Engineer: The target is a cytoplasmic protein from Neobacillus, or possibly one domain of it: MKKLEISGHAAIGGRVKAEEVRVKGILKVAKDCETEIFKAESQFIIGGLLNAEHIEIQIYGECTAKEIGCQTIKVKYESFHSSGGFEIKGLLTAETINIVLRFGSSKAEEIGGGKITVKRKKNSLFPFGKETGSLQTKVIEGDDIYLENTTADIVRGNKIKIGPGCIIGTVEYRTDFQQDPDSTVKTVSGTK

The starting nanobody is: QVQLQESGGGLVQAGGSLRLSCAASGRTSSINAMGWYRQAPGKERELVATIARNGFRRYADSVRGRFTIARDNAKNTVYLQMNSLNPEDTAVYYCNANEGLSWFSRGDGYWGQGTQVTVSS

Folding the sequences together gives this model.
């Protein structure tokens, strides 16, 4: 299959294998989704693995997968819907992970990548400093890691910068560690 | 704990192929990444390839396009297909299994005893 484009509602009971998947409506896949390019501008539920080279997600409502594996993933939020977000039941792995948090909460059990960037975008529509979005995970492991508004038990990496709004149990770094004063890290250790 | 058993090494002429296998046993439910590292005499151990539980693969630049890693989660076994071998591939190849994703070569996780691969010209 060259291209699968969803503008309405589609439910696929089996696997999806395509060169490109584009979701502008609601896509449910009961099993795995394998593609080169996955672009979603709305909702999807993938019951198994989402495996692609390049993933772009613009969150509007619920986006879930059991696990995600790719070369690059970019996530942003364009909705004022506070209950929207992504949920990955297990692993998110990629060489490059770029997440821009805006509203709602998002989850993954474990995140691994070469370069991991999680930034917050302040919402100017809430003049009293309302929350801009959050990420919750147990473990983050990578080469270069920058986090904002992230709660994690463990962050391991080579170069780690903890930005504002983070609550981290343990940081284990190899060469470089920096922490913003508007964050909490309980334990920090350098490694061999 | 986890035990790893490698097999499939040996002597091969340049341009040839070998397939390595590594079976994990014991408490394997916590394993995220499995993979292969190699160490040539006088050199540090280096990453060859890893594969995560979800099938995501990472290769060293020196082997990309020539080596293929695969994993059978039901058998807790990882395979390394090595094609177009050259003398620079000569090393002891070690299987590794890790609860993390093995992005750092820090001695974390479980290691096999190693299997010798020798590529003659």
């Amino acid at each position: 299959m060259k291209k699968l484009e969803i503008s309405g509602h589609a439910a696929i009971g089996g696997r999806v294998k395509a060169e490109e998947v584009r979701v502008k409506g609601i896509l449910k896949v009961a099993k795995d989704c394998e593609t080169e390019i996955f672009k979603a501008e709305s909702q999807f539920i993938i019951g198994g693995l989402l495996n692609a080279e390049h993933i772009e997600i613009q969150i509007y409502g619920e986006c879930t997968a059991k696990e995600i594996g790719c070369q690059t993933i970019k996530v942003k939020y364009e909705s004022f819907h506070s209950s929207g977000g992504f949920e990955i039941k297990g692993l998110l792995t990629a060489e490059t992970i770029n997440i821009v948090l805006r509203f709602g909460s998002s989850k993954a059990e474990e995140i691994g990548g070469g370069k991991i960037t999680v930034k917050r975008k302040k919402n100017s529509l809430f003049p009293f400093g309302k929350e801009t979005g959050s990420l919750q995970t147990k473990v983050i492991e990578g080469d270069d890691i920058y986090l904002e508004n992230t709660t994690a038990d463990i962050v391991r990496g080579n170069k780690i910068k903890i930005g504002p709004g983070c609550i981290i149990g343990t940081v284990e770094y190899r060469t470089d560690f920096q922490q913003d004063p508007d964050s909490t890290v309980k334990t920090v250790s350098g490694t061999k | 704990q986890v035990q790893l058993q490698e097999s499939g090494g040996g002597l091969v002429q340049a341009g040839g192929s070998l397939r390595l296998s590594c079976a994990a046993s014991g408490r394997t439910s916590s394993i995220n990444a499995m993979g292969w590292y190699r160490q040539a005499p006088g050199k540090e151990r280096e990453l060859v390839a890893t594969i995560a539980r979800n099938g995501f693969r990472r290769y060293a630049d020196s082997v990309r396009g020539r080596f293929t890693i695969a994993r059978d989660n039901a058998k807790n076994t990882v395979y390394l297909q090595m094609n177009s071998l050259n003398p620079e591939d000569t090393a002891v190849y070690y299987c590794n299994a890790n609860e993390g994703l093995s992005w750092f070569s820090r001695g974390d996780g479980y290691w096999g005893q190693g299997t010798q691969v020798t590529v003659s010209s």

Analyst: Every structure and every effect of a sequence change here is predicted, not measured.

Engineer: In the first trial, is the binder improved by F56H in CDR2 with L101K in CDR3?

Analyst: It appears not; predicted binding worsens. Binder F56 lies against target C70, T93, A94 and E95, and binder L101 against target T93 and G112. Polar replacements may suit these surfaces poorly, but the variant cannot be placed reliably. The starting design remains the incumbent, the best so far.

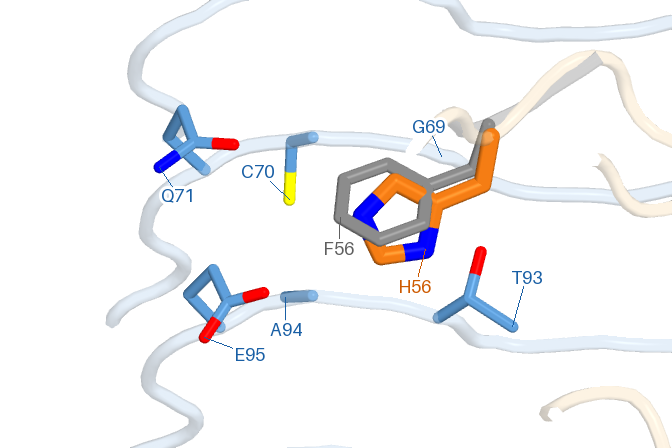
F56H overlaid on the earlier pose near target C70, T93 and E95, with the old side chain gray, the new one orange and target residues blue. In every panel, a dashed line is a polar contact in that particular model; the text goes by what most predictions agree on, which may be fewer bonds.

Engineer: Which way does binding move with W103K in CDR3?

Analyst: Neither way, by prediction, so the incumbent stays. Tryptophan covers target E95 and G112 through G114, whereas lysine meets target D143. The pose shifts: binder R53 gains a salt bridge to target E110, while binder N54 loses hydrogen bonds to target I68 and T93. Gains and losses may cancel.

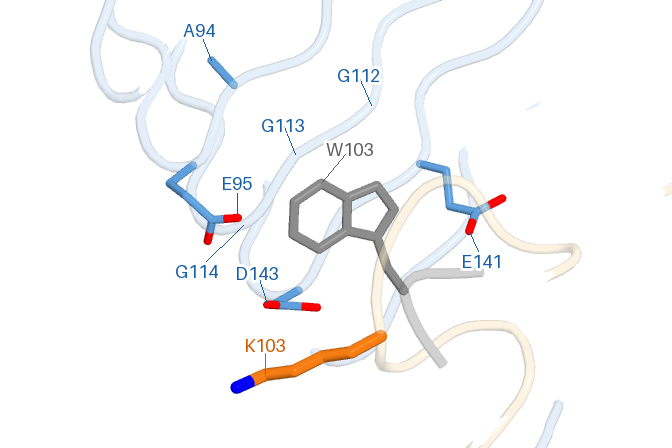
W103K with target E95, G112 through G114 and D143.

Engineer: Does R58Y in CDR2, with S102P and F104Y in CDR3, compromise recognition?

Analyst: Yes, predicted recognition suffers, and the set is dropped. Tyrosine cannot keep binder R58's salt bridge to target D143. Proline may constrain the loop that sets binder F104 against target E141, G142, G157 and N158. Without a dependable pose, the cause stays open.

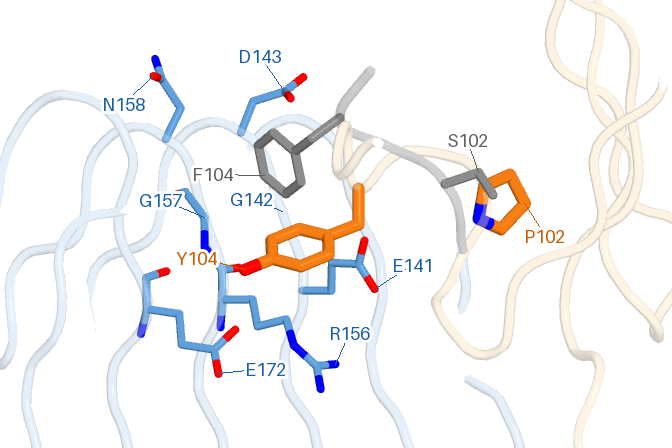
F104Y and S102P overlaid on the earlier pose near target E141, D143 and N158.

Engineer: Do F56M, W103S and F104H reduce the binder's hold?

Analyst: No, the computed hold is about the same, and the incumbent stays. Methionine rests on target G69, C70 and A94, serine makes no lasting contact, and histidine hydrogen bonds to target D143. Binder S102 also gains a hydrogen bond to the target G113 backbone. These bonds may offset lost aromatic packing.

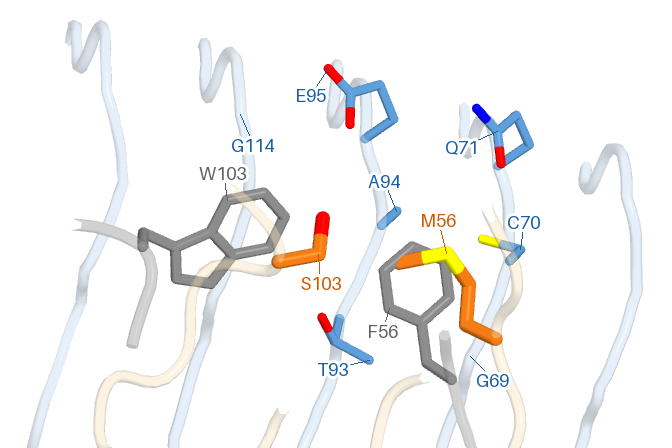
F56M and W103S with target G69, C70, A94 and E95.

Engineer: Would N32K in CDR1, with W103K and F104Y, hurt the grip?

Analyst: No, it is expected to improve, and this becomes the incumbent. Binder N32 only grazes target L91 and E110, but the longer, positive lysine forms a salt bridge with E110. Binder Y104 lies against target D143, G157, N158 and R174, while binder K103 just brushes D143. The charge pair plausibly helps, though no mutation is isolated here.

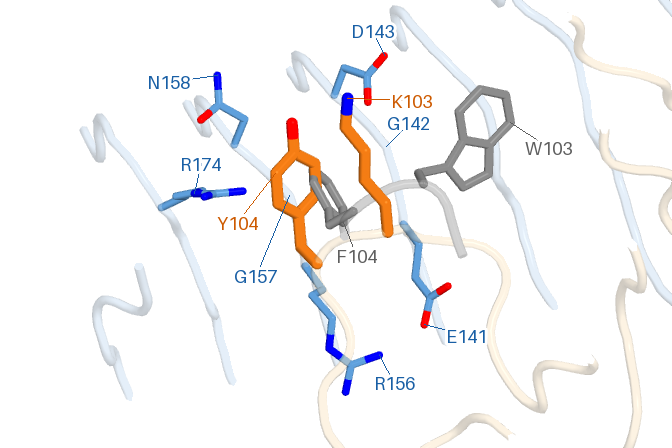
F104Y and W103K with target D143, G157, N158 and R174.

Engineer: Is that incumbent improved by Y104S?

Analyst: It appears not; modelled binding worsens, so tyrosine stays. Serine hydrogen bonds to target D143, and its backbone to target D143 and R174, but the ring's packing is gone. A broad side chain seems worth more here than those extra bonds.

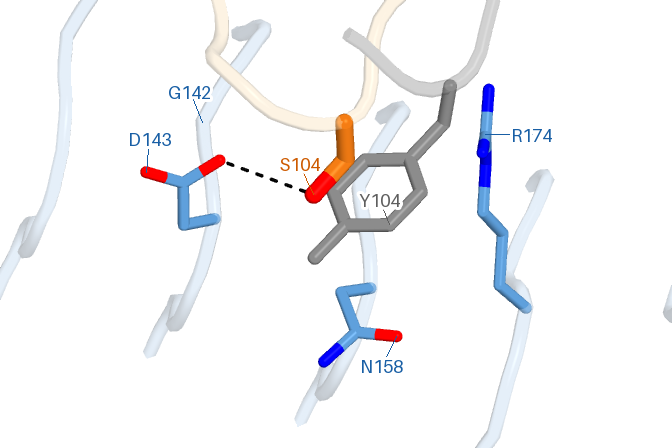
Y104S near target D143, N158 and R174, with the old binder overlaid on the new pose.

Engineer: In which direction does R58Y, with S105H in CDR3, move binding?

Analyst: Downward in the prediction, so neither is kept. Binder R58 forms salt bridges with target E95 and D143, while tyrosine merely skims target Q71. Binder position 105 goes from grazing target E141 and R156 to resting on target G157. That gain probably cannot repay the lost charge pairing.

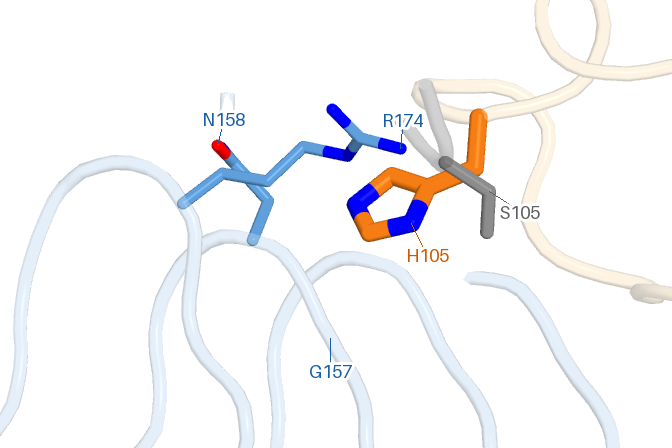
S105H near target G157, N158 and R174, with the old binder overlaid on the new pose.

Engineer: Do N54H and F56H, both in CDR2, compromise recognition?

Analyst: Yes, predicted recognition is severely compromised, and both are dropped. Binder N54 hydrogen bonds to target T93 and the I68 backbone, while binder F56 covers target T93 through E95. Histidine may be too bulky for the first site and too polar for the second, but no reliable pose confirms either.

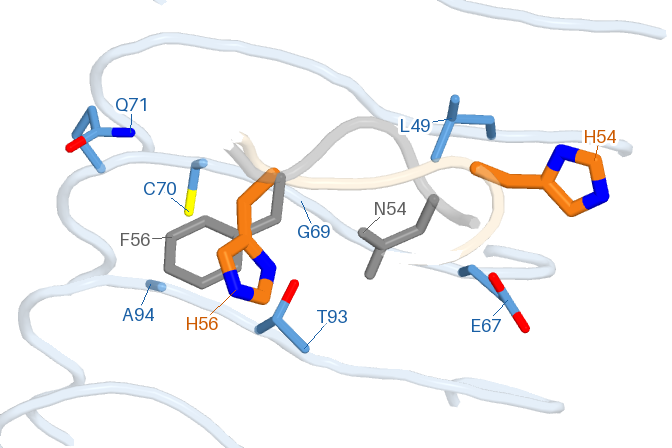
F56H and N54H overlaid on the earlier pose near target E67, C70 and T93.

Engineer: Does K32I loosen the hold on the target?

Analyst: Yes, the computed hold is reduced, so lysine stays. Isoleucine scarcely reaches target L91 and E110 and cannot form the salt bridge. Binder R57 also loses its backbone hydrogen bond to target Q71. This single mutation supports the value of a positive charge facing target E110.

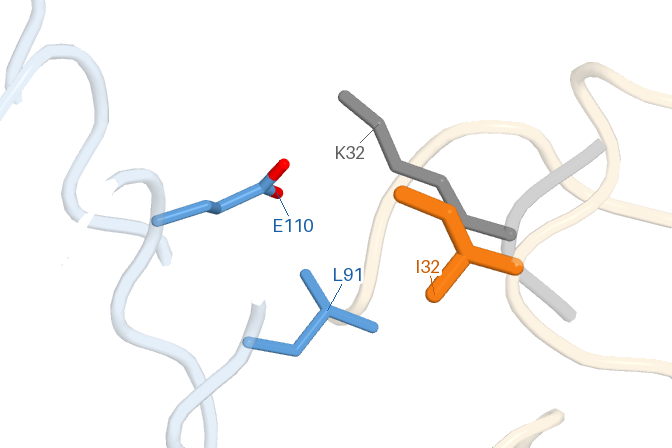
K32I with target L91 and E110.

Engineer: Would N54D, L101F and Y104F hurt the grip?

Analyst: Yes, it is expected to weaken greatly, and the incumbent stands. The variant has no trustworthy pose. Aspartate could be repelled by target E67, which binder N54 touches, and phenylalanine could crowd target L91 and T93, where binder L101 sits. Binder position 104 also loses its hydroxyl, so the blame cannot be assigned.

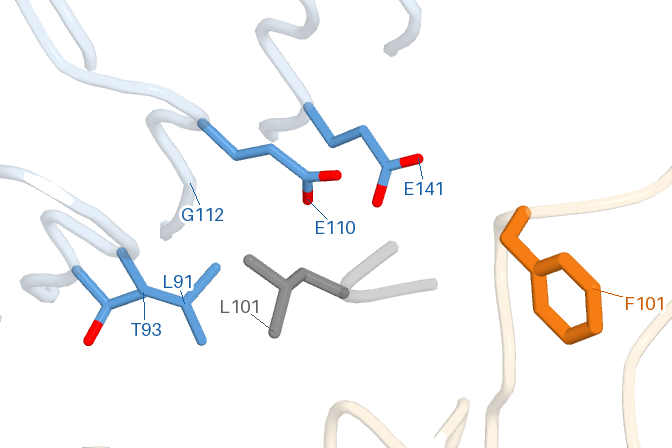
L101F overlaid on the earlier pose near target L91, T93 and E141.

Engineer: Is the binder improved by R58K with L101Y?

Analyst: It appears not; predicted binding worsens, and neither is kept. Lysine retains the charge yet loses the salt bridges to target E95 and D143, suggesting that arginine's reach and forked tip matter. Tyrosine touches target L91 and G112, but lacks leucine's contact with target T93 and its backbone hydrogen bond to target E141. Either mutation could be responsible.

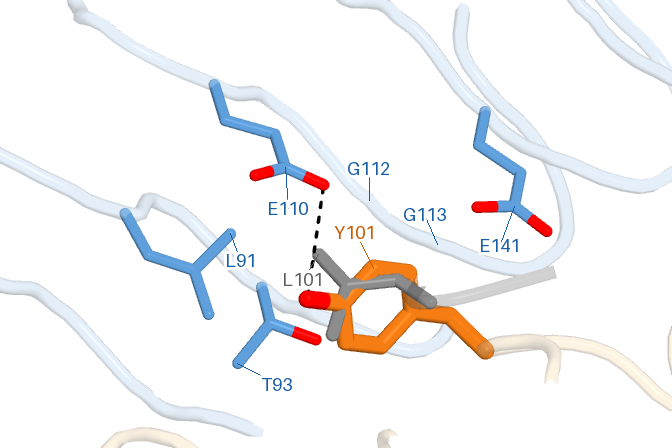
L101Y with target L91, T93, G112 and E141.

Engineer: Which way does binding go with G100R and L101F in CDR3?

Analyst: Downward: modelled binding deteriorates, and the incumbent stays. Binder G100 only brushes target E141, and the variant's placement is uncertain. Two enlarged neighbors may not fit, even with an acidic partner near the arginine.

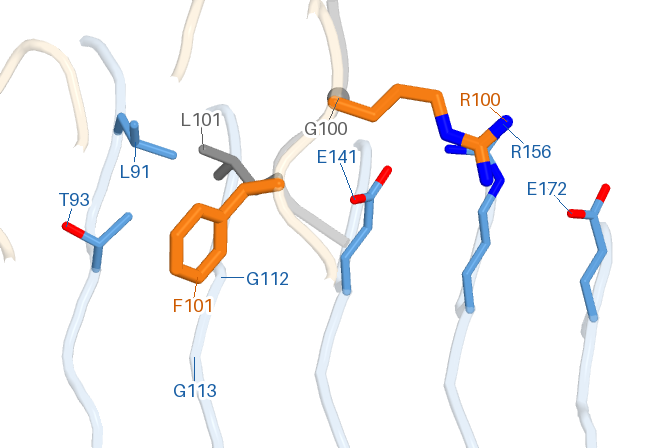
L101F and G100R with target L91, T93, E141 and R156.

Engineer: Do A52V in CDR2 and N98G in CDR3 compromise recognition?

Analyst: No, predicted recognition improves greatly, and both join the incumbent. Direct contacts explain little: neither original residue steadily touches the target, nor does the glycine, and valine only grazes target L91 and T93. Elsewhere, binder N54 and F56 gain contact with target G69, and binder K103 gains a backbone hydrogen bond to target D143. The loops may settle better, through either mutation or both.

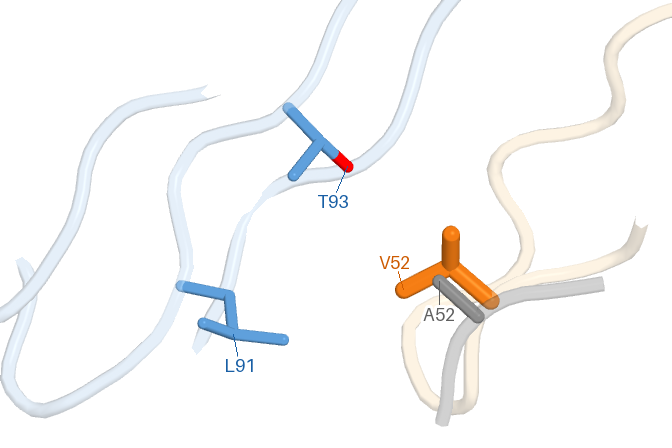
A52V with target L91 and T93.

Engineer: Do F56K and S102H reduce how well the binder holds on?

Analyst: Yes, the computed hold falls sharply, and both are dropped. Binder F56 spreads over target G69, T93, A94, E95 and G113, while binder S102 tucks against target E141 and G142. Losing the flat ring or crowding the serine's place could explain it, though the new contacts cannot be modelled with confidence.

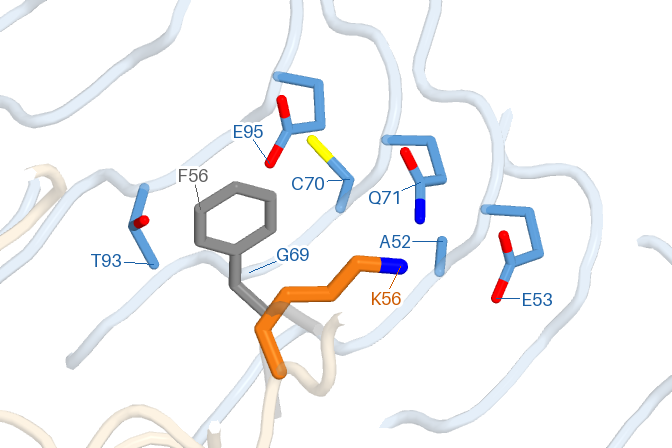
F56K with target G69, C70, T93 and E95.

Engineer: Would R106Q in CDR3 hurt the grip?

Analyst: No, it is expected to improve, and the mutation enters the incumbent. Binder R106 sits near target R174, positive beside positive. Neutral glutamine makes no lasting contact, so the benefit probably comes from relieving repulsion. Hydrogen bonds also appear from binder R58 to the target G113 backbone and from binder Y104 to target N158.

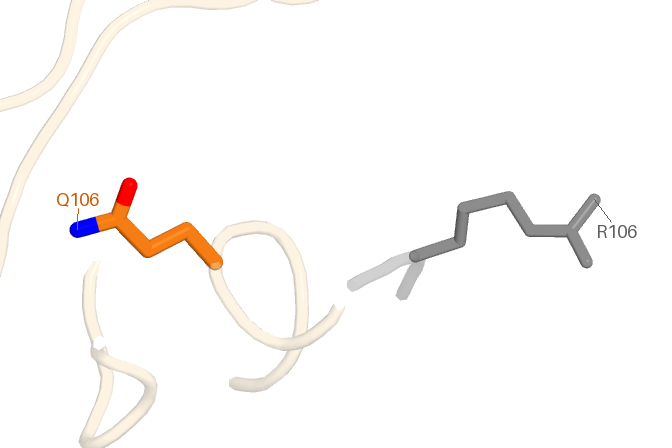
R106Q with the old binder overlaid on the new pose and no target residue close enough to draw.

Engineer: Is the binder improved by R53Y and F56W in CDR2, with Y104Q?

Analyst: It appears not; predicted binding is far worse, and the incumbent stands. Binder position 53 trades a salt bridge with target E67 for a hydrogen bond to target E110. Tryptophan meets target G69 and C70 but leaves A94, E95 and G113, and glutamine gives up tyrosine's contact with target N158. Binder N54 also loses its bond to the target I68 backbone. Any of these losses may contribute.

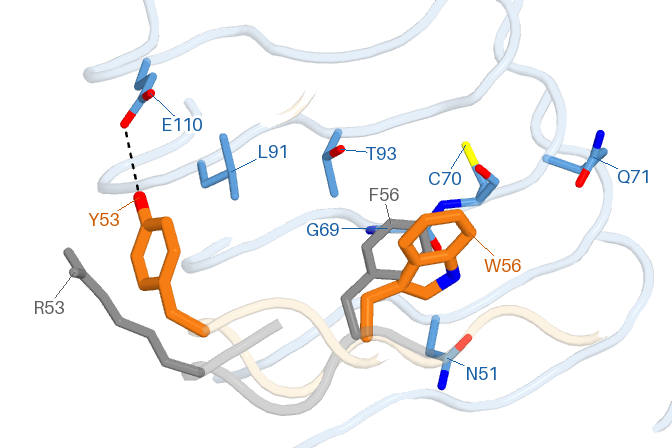
F56W and R53Y near target G69, C70, L91 and E110, with the old binder overlaid on the new pose.

Engineer: Which design is best overall?

Analyst: The one carrying N32K, A52V, N98G, W103K, F104Y and R106Q. Its interface is modelled confidently, and it is predicted to bind far better than the start: QVQLQESGGGLVQAGGSLRLSCAASGRTSSIKAMGWYRQAPGKERELVATIVRNGFRRYADSVRGRFTIARDNAKNTVYLQMNSLNPEDTAVYYCNAGEGLSKYSQGDGYWGQGTQVTVSS

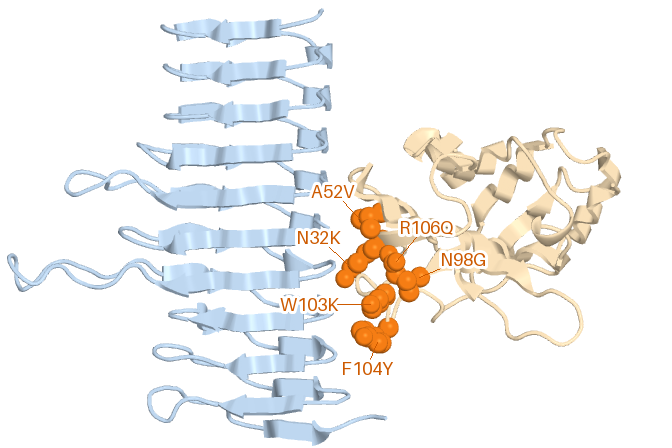
The final complex, with the target pale blue, the binder pale orange and side chains that differ from the start as orange spheres.

Engineer: What does this target want from a binder?

Analyst: The predictions favor long, positive side chains facing its acidic residues: binder K32 at target E110, binder R53 at target E67, and binder R58 at target E95 and D143. They favor compact, neutral binder N54 for hydrogen bonding to target I68 and T93, hydrophobic binder F56 and L101 around target T93, and a ring at binder 104 against target N158 and R174. Binder V52 and G98 are favored as a pair, while binder 103 tolerates quite different side chains.

They disfavor a positive charge at binder 106 near target R174, and trading the ring at binder 104 for serine's hydrogen bonds. Replacing binder N54, R58 or L101, or putting histidine or lysine at binder 56, also looks unfavorable, though that evidence comes only from combined mutations.